Client: The target is a YlbF family regulator from Bacillota, possibly just one domain of it: MTSEEIIKMAFELGNAVAQSEEIEGLKASQARVSQDHIAYDLIMSYQDAKSKMENKLQDGLSLGQAEQANLKNLEQELKSNSIINELMAAQEKFDNLMQAVYFAMNQALSGGCSSGCDSCGGSCNM

The starting binder is a nanobody, numbered sequentially rather than by an antibody scheme: QVQLQESGGGLVQAGGSLRLSCAASGSSLSNYINGWYRQAPGKQRELVAVILDGPTSYADSVKGRFTISRDNAKNTVYLQMDSLRPEDTAVYYCNALSVLGGFQVYWGQGTQVTVSS

Here is the predicted structure of the unmutated complex.
């Protein structure tokens, strides 16, 4: 099998993922966020605070108590917002799908499941 | 990742109109939720409008006067501002929130809008 044929199969896999229930759920939750400017603004505030923290840690600095408390408060506000909770849950489901796809590819590279497994997605690996 | 550049700001009389543009490069805007923010001198930055492919939301202070839109072929987000008031005077920023792979945010550098009475 040629490299070009392998890359074509990768595009077909991508198209299948794009039509998944996980992508549909993610798109629906993103649409709800775009229709709720309060939820969108809360996400922006959290990401701004998180990005500042990550830049400080990358530069070898530490967060002050006020910065840590602010980030913790924003995380609590995110978790208490039902629209953001739906987005986070949909993101987790999509991440789980991608992790399962990656796992299946690694199983195939290692020779796949034997005929003794009922399902490659089930009991082959605990 | 995406780079954003705003344009179209300027000085305008009260009651007038402006259209702001936010041109994107490095990635397609179809992969993002987009927003416009503004910051007046001495005030906190505030959200103005949000758009995905179709769905929109507006701050109460601009509903009926401002329209956000996106042209995916030009990879550009617009903010049409009508019936402008002196209190709309601010630096306007566009942003983009990634719709896949987490909550990464990208900001433009801003464009000044000044509304004279």
């Amino acid at each position: 099998m040629t490299s070009e044929e392998i890359i074509k199969m990768a595009f077909e896999l991508g198209n299948a993922v794009a039509q998944s229930e996980e992508i549909e759920g993610l798109k629906a939750s993103q649409a709800r966020v775009s229709q709720d400017h309060i939820a969108y603004d809360l996400i922006m505030s959290y990401q701004d605070a998180k990005s500042k923290m990550e830049n400080k840690l990358q530069d070898g600095l530490s967060l002050g108590q006020a910065e840590q408390a602010n980030l913790k408060n924003l995380e609590q506000e995110l978790k208490s917002n039902s629209i953001i909770n739906e987005l986070m849950a949909a993101q987790e489901k999509f991440d789980n799908l991608m992790q399962a796809v990656y796992f299946a590819m690694n199983q195939a590279l290692s020779g796949g499941c034997s005929s003794g497994c009922d399902s490659c997605g089930g009991s082959c690996n605990m | 990742q995406v780079q954003l550049q705003e344009s179209g700001g300027g000085l305008v009389q009260a009651g007038g109109s402006l259209r702001l543009s936010c041109a994107a490069s490095g990635s397609s805007l179809s992969n993002y939720i987009n927003g416009w923010y503004r910051q007046a001198p001495g005030k906190q930055r505030e959200l103005v409008a949000v758009i995905l492919d179709g769905p929109t939301s507006y701050a109460d202070s601009v509903k009926g006067r401002f329209t956000i839109s996106r042209d995916n072929a030009k990879n550009t987000v617009y903010l049409q501002m009508d019936s402008l008031r002196p209190e709309d005077t601010a630096v306007y920023y566009c942003n983009a929130l990634s719709v896949l792979g987490g909550f990464q945010v990208y900001w433009g550098q801003g464009t000044q809008v000044t509304v004279s009475s």

Where does it sit?

Consultant: On a mostly helical surface. The binder's CDR2 lies along target residues 30 to 37, its CDR1 and framework meet the area around target Tyr40, and its CDR3 reaches target Met44, Leu87 and Phe94. Every structure and binding effect here comes from computation, not experiment.

Client: Binder Pro55, in CDR2, rests against target Gln35. Does proline 55 to asparagine strengthen binding over the starting design?

Consultant: Yes, stronger binding is predicted, making this the best design so far. Asn55 keeps the contact and adds a hydrogen bond to Gln35. That bond may help, or removing the rigid proline may let the loop settle.

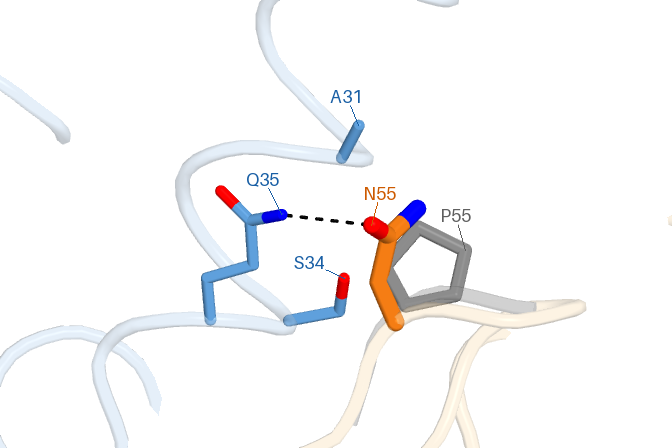
Proline 55 to asparagine near target Ala31, Ser34 and Gln35, with the old side chain gray, the new one orange and target residues blue. Here and below, any dashes link polar atoms that lie close in one sampled model; the discussion ignores those that don't recur across predictions.

Client: Binder Gly35, in CDR1, grazes target Tyr40. Tell me what glycine 35 to leucine does to affinity.

Consultant: It lowers predicted affinity sharply. The binder docks differently, with Leu35 just brushing target Met44 and Gln47. The original arrangement probably has no room for this side chain.

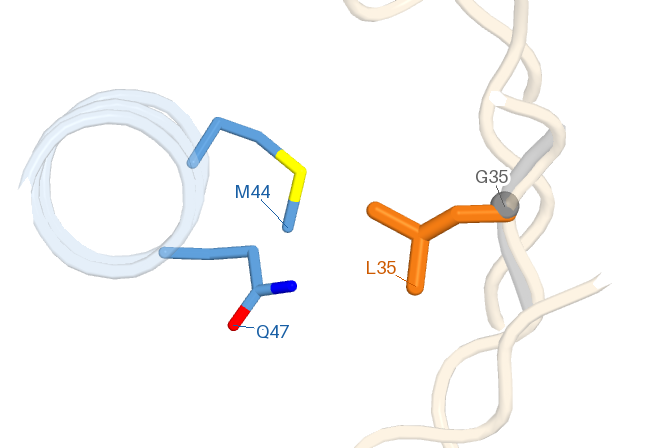
Glycine 35 to leucine near target Met44 and Gln47, with the old binder laid onto the new pose.

Client: Binder Ser57, in CDR2, touches target Gln35, Asp36 and His37, hydrogen bonding to His37's backbone and side chain. Evaluate serine 57 to threonine.

Consultant: It is predicted to underperform the best design so far. Thr57 bonds to the backbone of target Ser34 instead, losing both His37 bonds and the Asp36 contact. Its branched shape may fit poorly here.

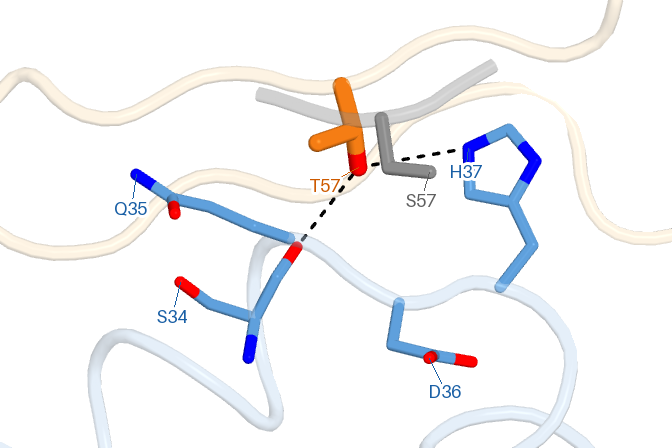
Serine 57 to threonine beside target Ser34, Gln35, Asp36 and His37.

Client: Is binding diminished if that substitution is serine 57 to lysine instead?

Consultant: No, it is undiminished in the prediction, though no better, so serine stays. Lys57 lies against target Gln35 and His37, bonding to His37 through its own backbone. Serine's hydroxyl thus seems dispensable, and a flexible chain may adapt where threonine cannot.

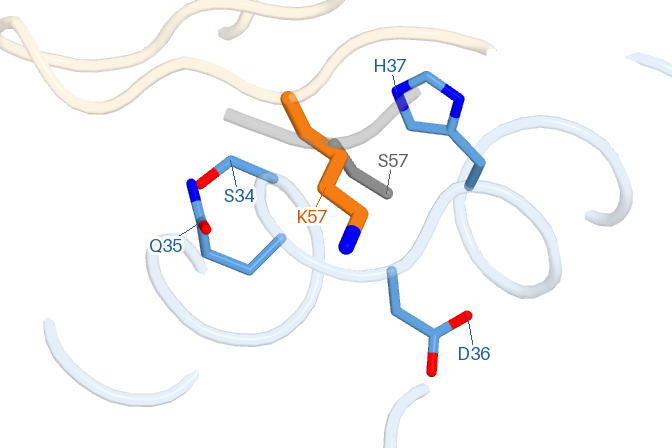
Serine 57 to lysine beside target Ser34, Gln35, Asp36 and His37.

Client: The backbone of binder Tyr58, in CDR2, hydrogen bonds to target His37. What is the expected affinity change for tyrosine 58 to isoleucine?

Consultant: None to speak of is expected, so tyrosine remains. Ile58 only skims His37, which suggests that neither the ring nor that bond is essential.

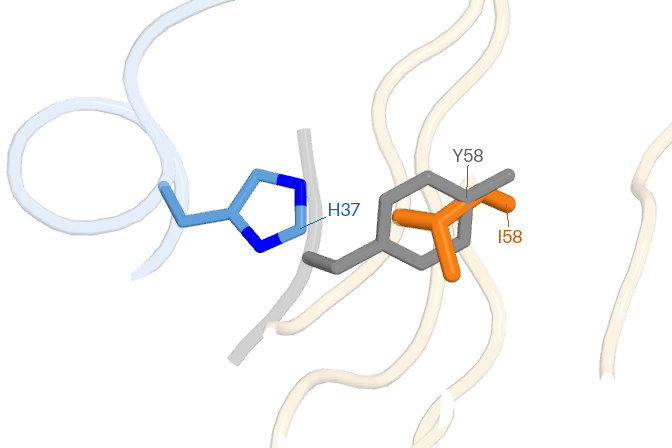
Tyrosine 58 to isoleucine near target His37.

Client: Binder Asn31, in CDR1, lightly touches target Gln30. Could asparagine 31 to histidine boost binding?

Consultant: No, computed binding stays level, and asparagine is kept. His31 makes no lasting target contact, and there was probably little to lose.

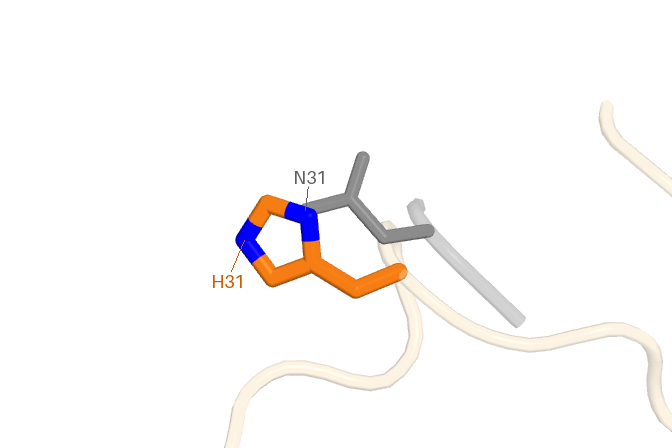
Asparagine 31 to histidine, with no target residue close enough to draw.

Client: Binder Leu97, in CDR3, sits against target Tyr40, Ile43 and Met44. Does leucine 97 to isoleucine, together with glycine 35 to leucine beside Tyr40, bring stronger binding?

Consultant: No, predicted binding weakens greatly, and no reliable pose emerges. Leu35 is already damaging alone, so this says little about Ile97.

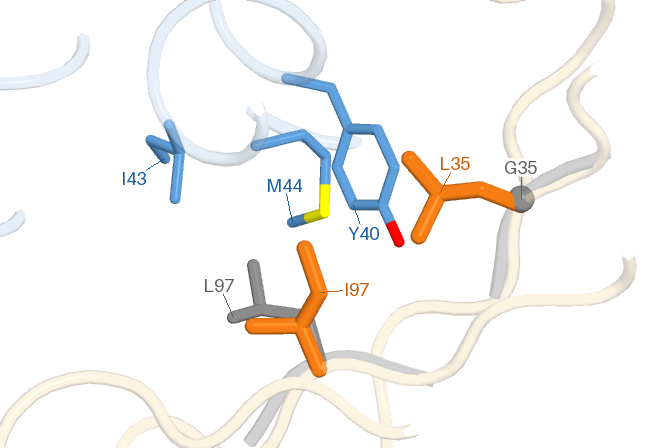
Leucine 97 to isoleucine and glycine 35 to leucine near target Tyr40, Ile43 and Met44, laid onto the earlier design's pose.

Client: Tell me what glycine 35 to glutamate does, at that same spot by target Tyr40.

Consultant: It lowers modelled affinity steeply, leaving the binder without a dependable placement. Crowding is again plausible, perhaps compounded by a negative charge near target Asp41.

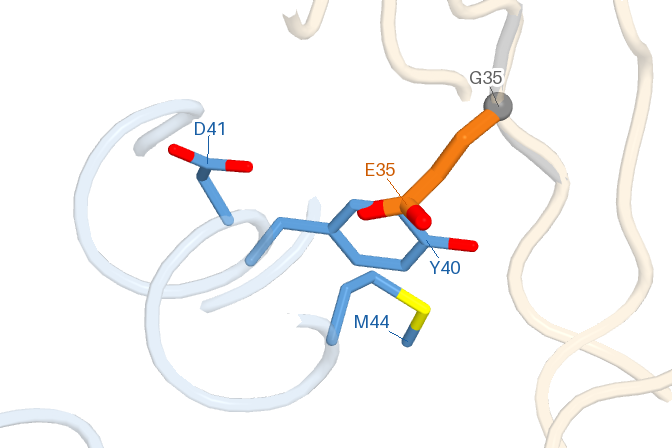
Glycine 35 to glutamate near target Tyr40, Asp41 and Met44, laid onto the earlier design's pose.

Client: Binder Val50, in CDR2, nestles against target Ser34, His37 and Tyr40. Evaluate valine 50 to glutamate.

Consultant: It is predicted to fall far short of the best design so far, with no trustworthy pose. The likely cost is burying a charge where a compact nonpolar group met the target's rings.

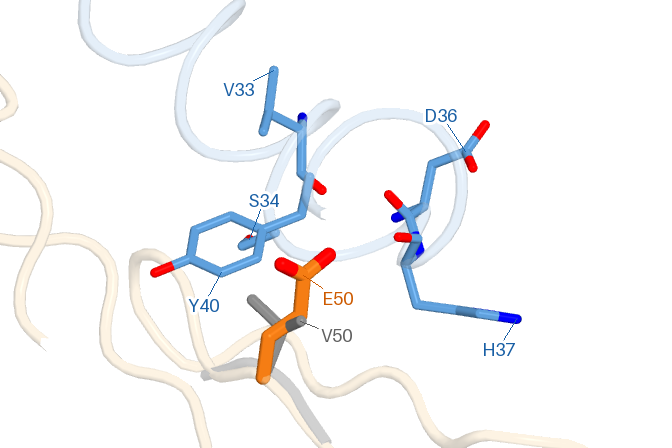
Valine 50 to glutamate near target Val33, Ser34, Asp36, His37 and Tyr40, laid onto the earlier design's pose.

Client: Take that valine again, plus the serine bonded to target His37. Is binding diminished with valine 50 to lysine and serine 57 to leucine?

Consultant: Yes, heavily in the prediction, and the pose is again uncertain. Neither substitution is isolated, but the glutamate result makes a long, charged residue at 50 the likelier cause.

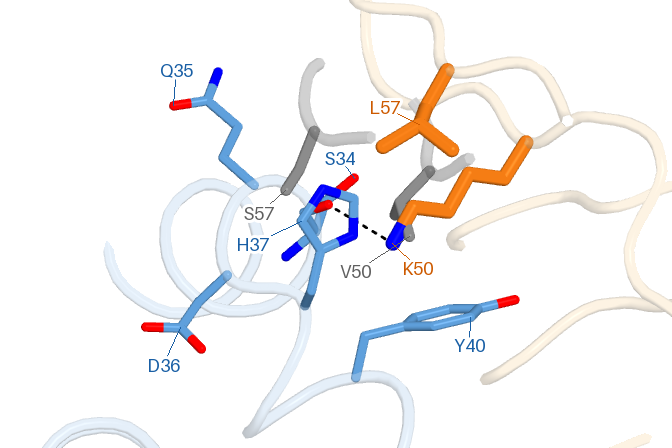
Valine 50 to lysine and serine 57 to leucine near target Ser34, Gln35, Asp36, His37 and Tyr40.

Client: What affinity change is expected from glycine 35 to phenylalanine, next to target Tyr40?

Consultant: A large predicted decrease. Phe35 presses against target Met44 and Gln47, but in a different pose. Aliphatic, acidic and aromatic replacements all fare badly, which points to lack of space.

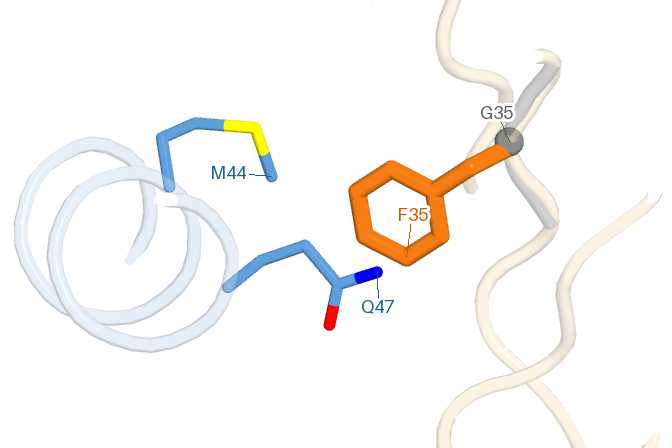
Glycine 35 to phenylalanine near target Met44 and Gln47, with the old binder laid onto the new pose.

Client: Binder Asn34, in CDR1, brushes target Tyr40, while binder Asn55 bonds to target Gln35. Could asparagine 34 to threonine with asparagine 55 to glycine boost binding?

Consultant: No, it likely reduces binding greatly, by the prediction. Thr34 still brushes Tyr40, but Gly55 hardly reaches target Ser34 and Gln35, and CDR3 loses some packing. Removing the side chain at 55 may be responsible, though the pair leaves that unproven.

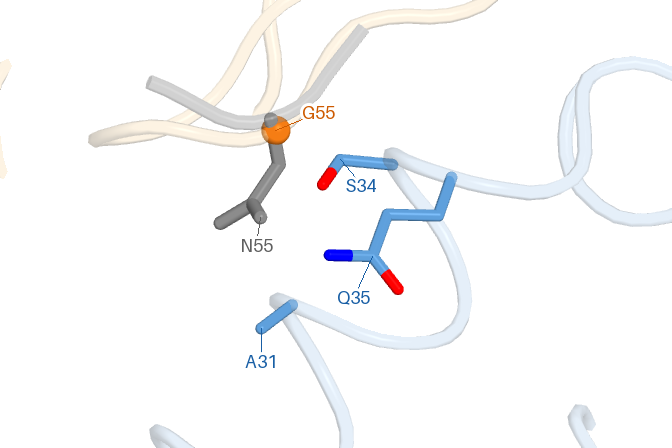
Asparagine 55 to glycine near target Ala31, Ser34 and Gln35.

Client: Binder Ile33, in CDR1, contacts target Gln30, Val33, Ser34 and Tyr40. Does isoleucine 33 to phenylalanine, combined with glycine 35 to leucine beside Tyr40, give stronger binding?

Consultant: No, computed binding is far weaker. The pose shifts, Phe33 reaches target Ile43, Met44 and Leu87, and binder Tyr37 loses its hydrogen bond to target Asp41. Leu35, now grazing Met44, could explain the decline alone.

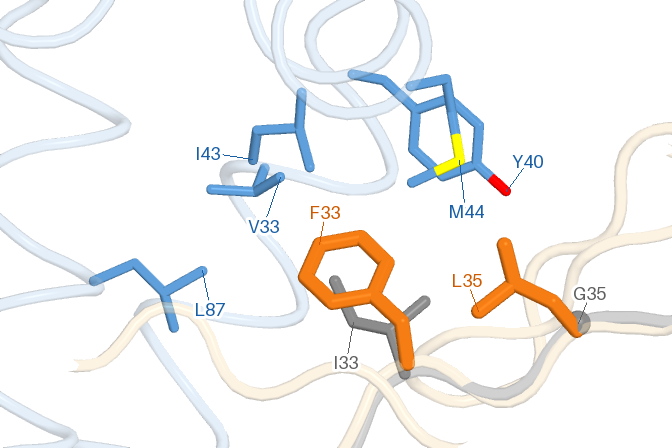
Isoleucine 33 to phenylalanine and glycine 35 to leucine near target Val33, Tyr40, Ile43, Met44 and Leu87, with the old binder laid onto the new pose.

Client: Binder Phe103, in CDR3, leans on target Ile43 and Leu87. Tell me what phenylalanine 103 to leucine does to affinity.

Consultant: It leaves predicted affinity about unchanged, so phenylalanine stays. Leu103 gives up that packing, while its backbone bonds to target Gln47. The ring appears not to be required.

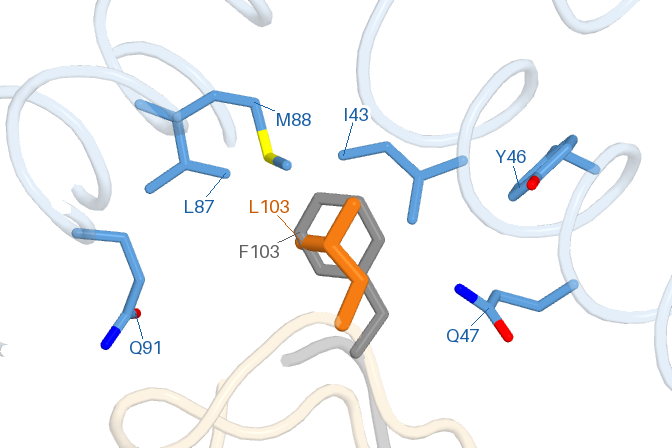
Phenylalanine 103 to leucine near target Ile43, Tyr46, Gln47, Leu87, Met88 and Gln91.

Client: Evaluate phenylalanine 103 to tyrosine at that patch, together with serine 57 to glycine beside target His37.

Consultant: The variant is predicted to do far worse than the best design so far. Tyr103 meets target Leu87 and Met88 and bonds to Gln91, Gly57 has just a backbone bond to target Ser34, and binder Ile33 loses much of its packing. Either substitution could have unsettled the fit.

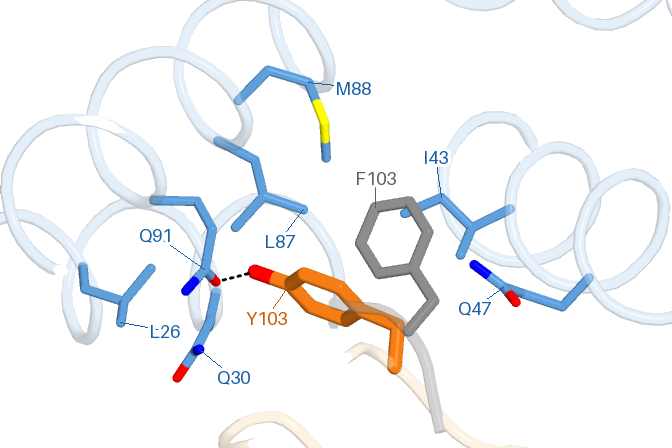
Phenylalanine 103 to tyrosine near target Leu26, Gln30, Ile43, Gln47, Leu87, Met88 and Gln91.

Client: Binder Tyr32, in CDR1, has no steady contact with the target. Is binding diminished with tyrosine 32 to leucine?

Consultant: No, it is predicted to be enhanced, and this becomes the best design so far. Leu32 also stays off the target, so its own contacts offer no explanation. Neighboring binder Asn31 gains a backbone hydrogen bond to target Gln30, hinting at a better-seated loop.

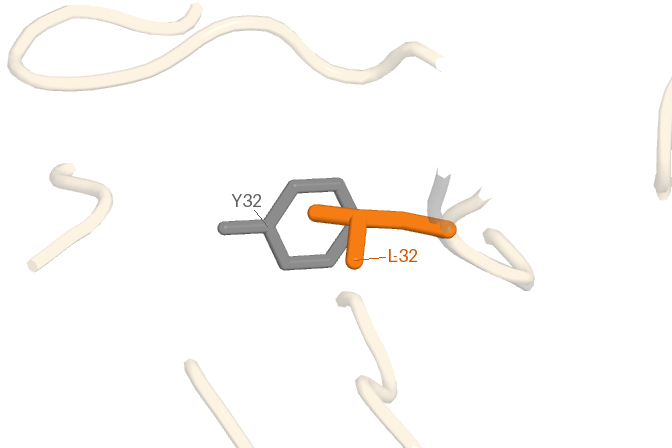
Tyrosine 32 to leucine, with no target residue close enough to draw.

Client: Binder Asn55 still touches and bonds to target Gln35. What is the expected change for asparagine 55 to isoleucine?

Consultant: Essentially none is expected, and asparagine is retained. Ile55 rests on Gln35 without the hydrogen bond. The earlier gain may therefore owe more to replacing proline than to that bond.

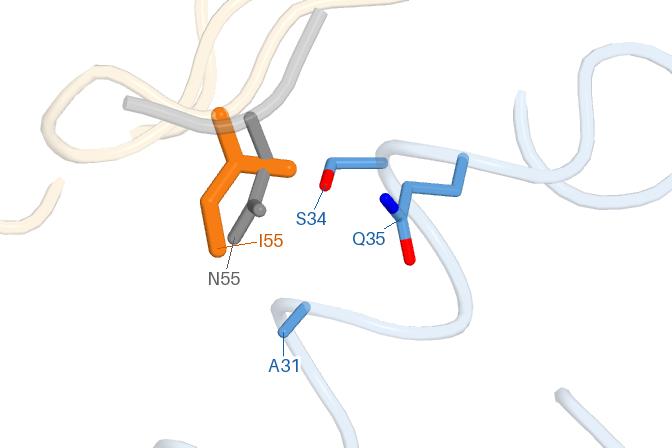
Asparagine 55 to isoleucine near target Ala31, Ser34 and Gln35.

Client: Binder Leu52, in CDR2, lies on target Gln30, Ala31 and Ser34, and binder Asn34 skims target Tyr40. Could leucine 52 to phenylalanine with asparagine 34 to threonine boost binding?

Consultant: Yes, the prediction is stronger binding, and both are kept. Phe52 covers Gln30 and Ala31 and extends to target Lys27, while binder Asn55 gains contacts with target Ala31 and Ser34. Thr34 still only skims Tyr40. The broader ring plausibly helps, but neither substitution is isolated. Thr34's presence here also casts more suspicion on Gly55 in the earlier pair.

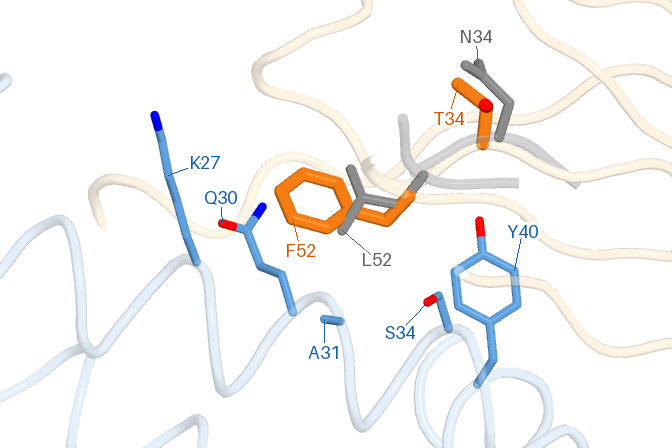
Leucine 52 to phenylalanine and asparagine 34 to threonine near target Lys27, Gln30, Ala31, Ser34 and Tyr40.

Client: Which design is best overall?

Consultant: That last variant, with Leu32, Thr34, Phe52 and Asn55. It has a confidently modelled interface and is predicted to bind far better than the start: QVQLQESGGGLVQAGGSLRLSCAASGSSLSNLITGWYRQAPGKQRELVAVIFDGNTSYADSVKGRFTISRDNAKNTVYLQMDSLRPEDTAVYYCNALSVLGGFQVYWGQGTQVTVSS

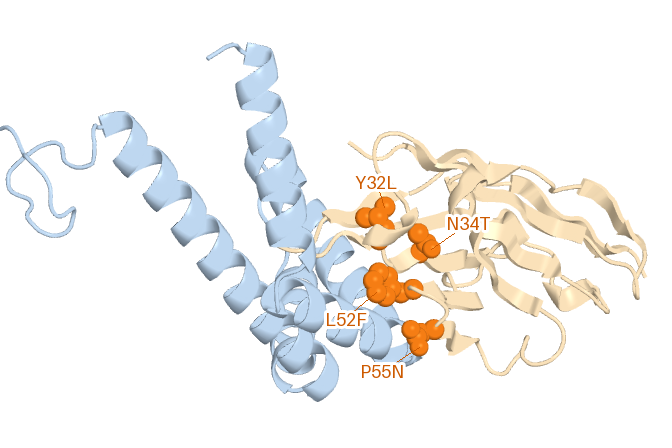
The final complex, with the target pale blue, the binder pale orange and side chains that differ from the start as orange spheres.

Client: So what does this target want from a binder?

Consultant: The predictions favor nonpolar side chains around target Tyr40, supplied by binder Ile33, Leu47, Val50 and Leu97. Polar anchors accompany them, with binder Asn95 bonding to Tyr40 and binder Tyr37 to target Asp41. In CDR3, Val99, Leu100, Phe103 and Val105 spread over target Met44, Gln47, Leu87 and Phe94, though leucine also serves at 103. Of these positions, only 50 and 103 are substituted singly.

In CDR2, they favor asparagine or isoleucine at 55 against target Gln35, serine or lysine at 57 by target His37, and phenylalanine at 52, at least alongside Thr34. Leucine is preferred to tyrosine at binder position 32, despite making no contact.

Above all, the predictions favor keeping binder Gly35 and a compact, uncharged residue at 50. They also argue against threonine at 57 and, less certainly, glycine at 55 or 57.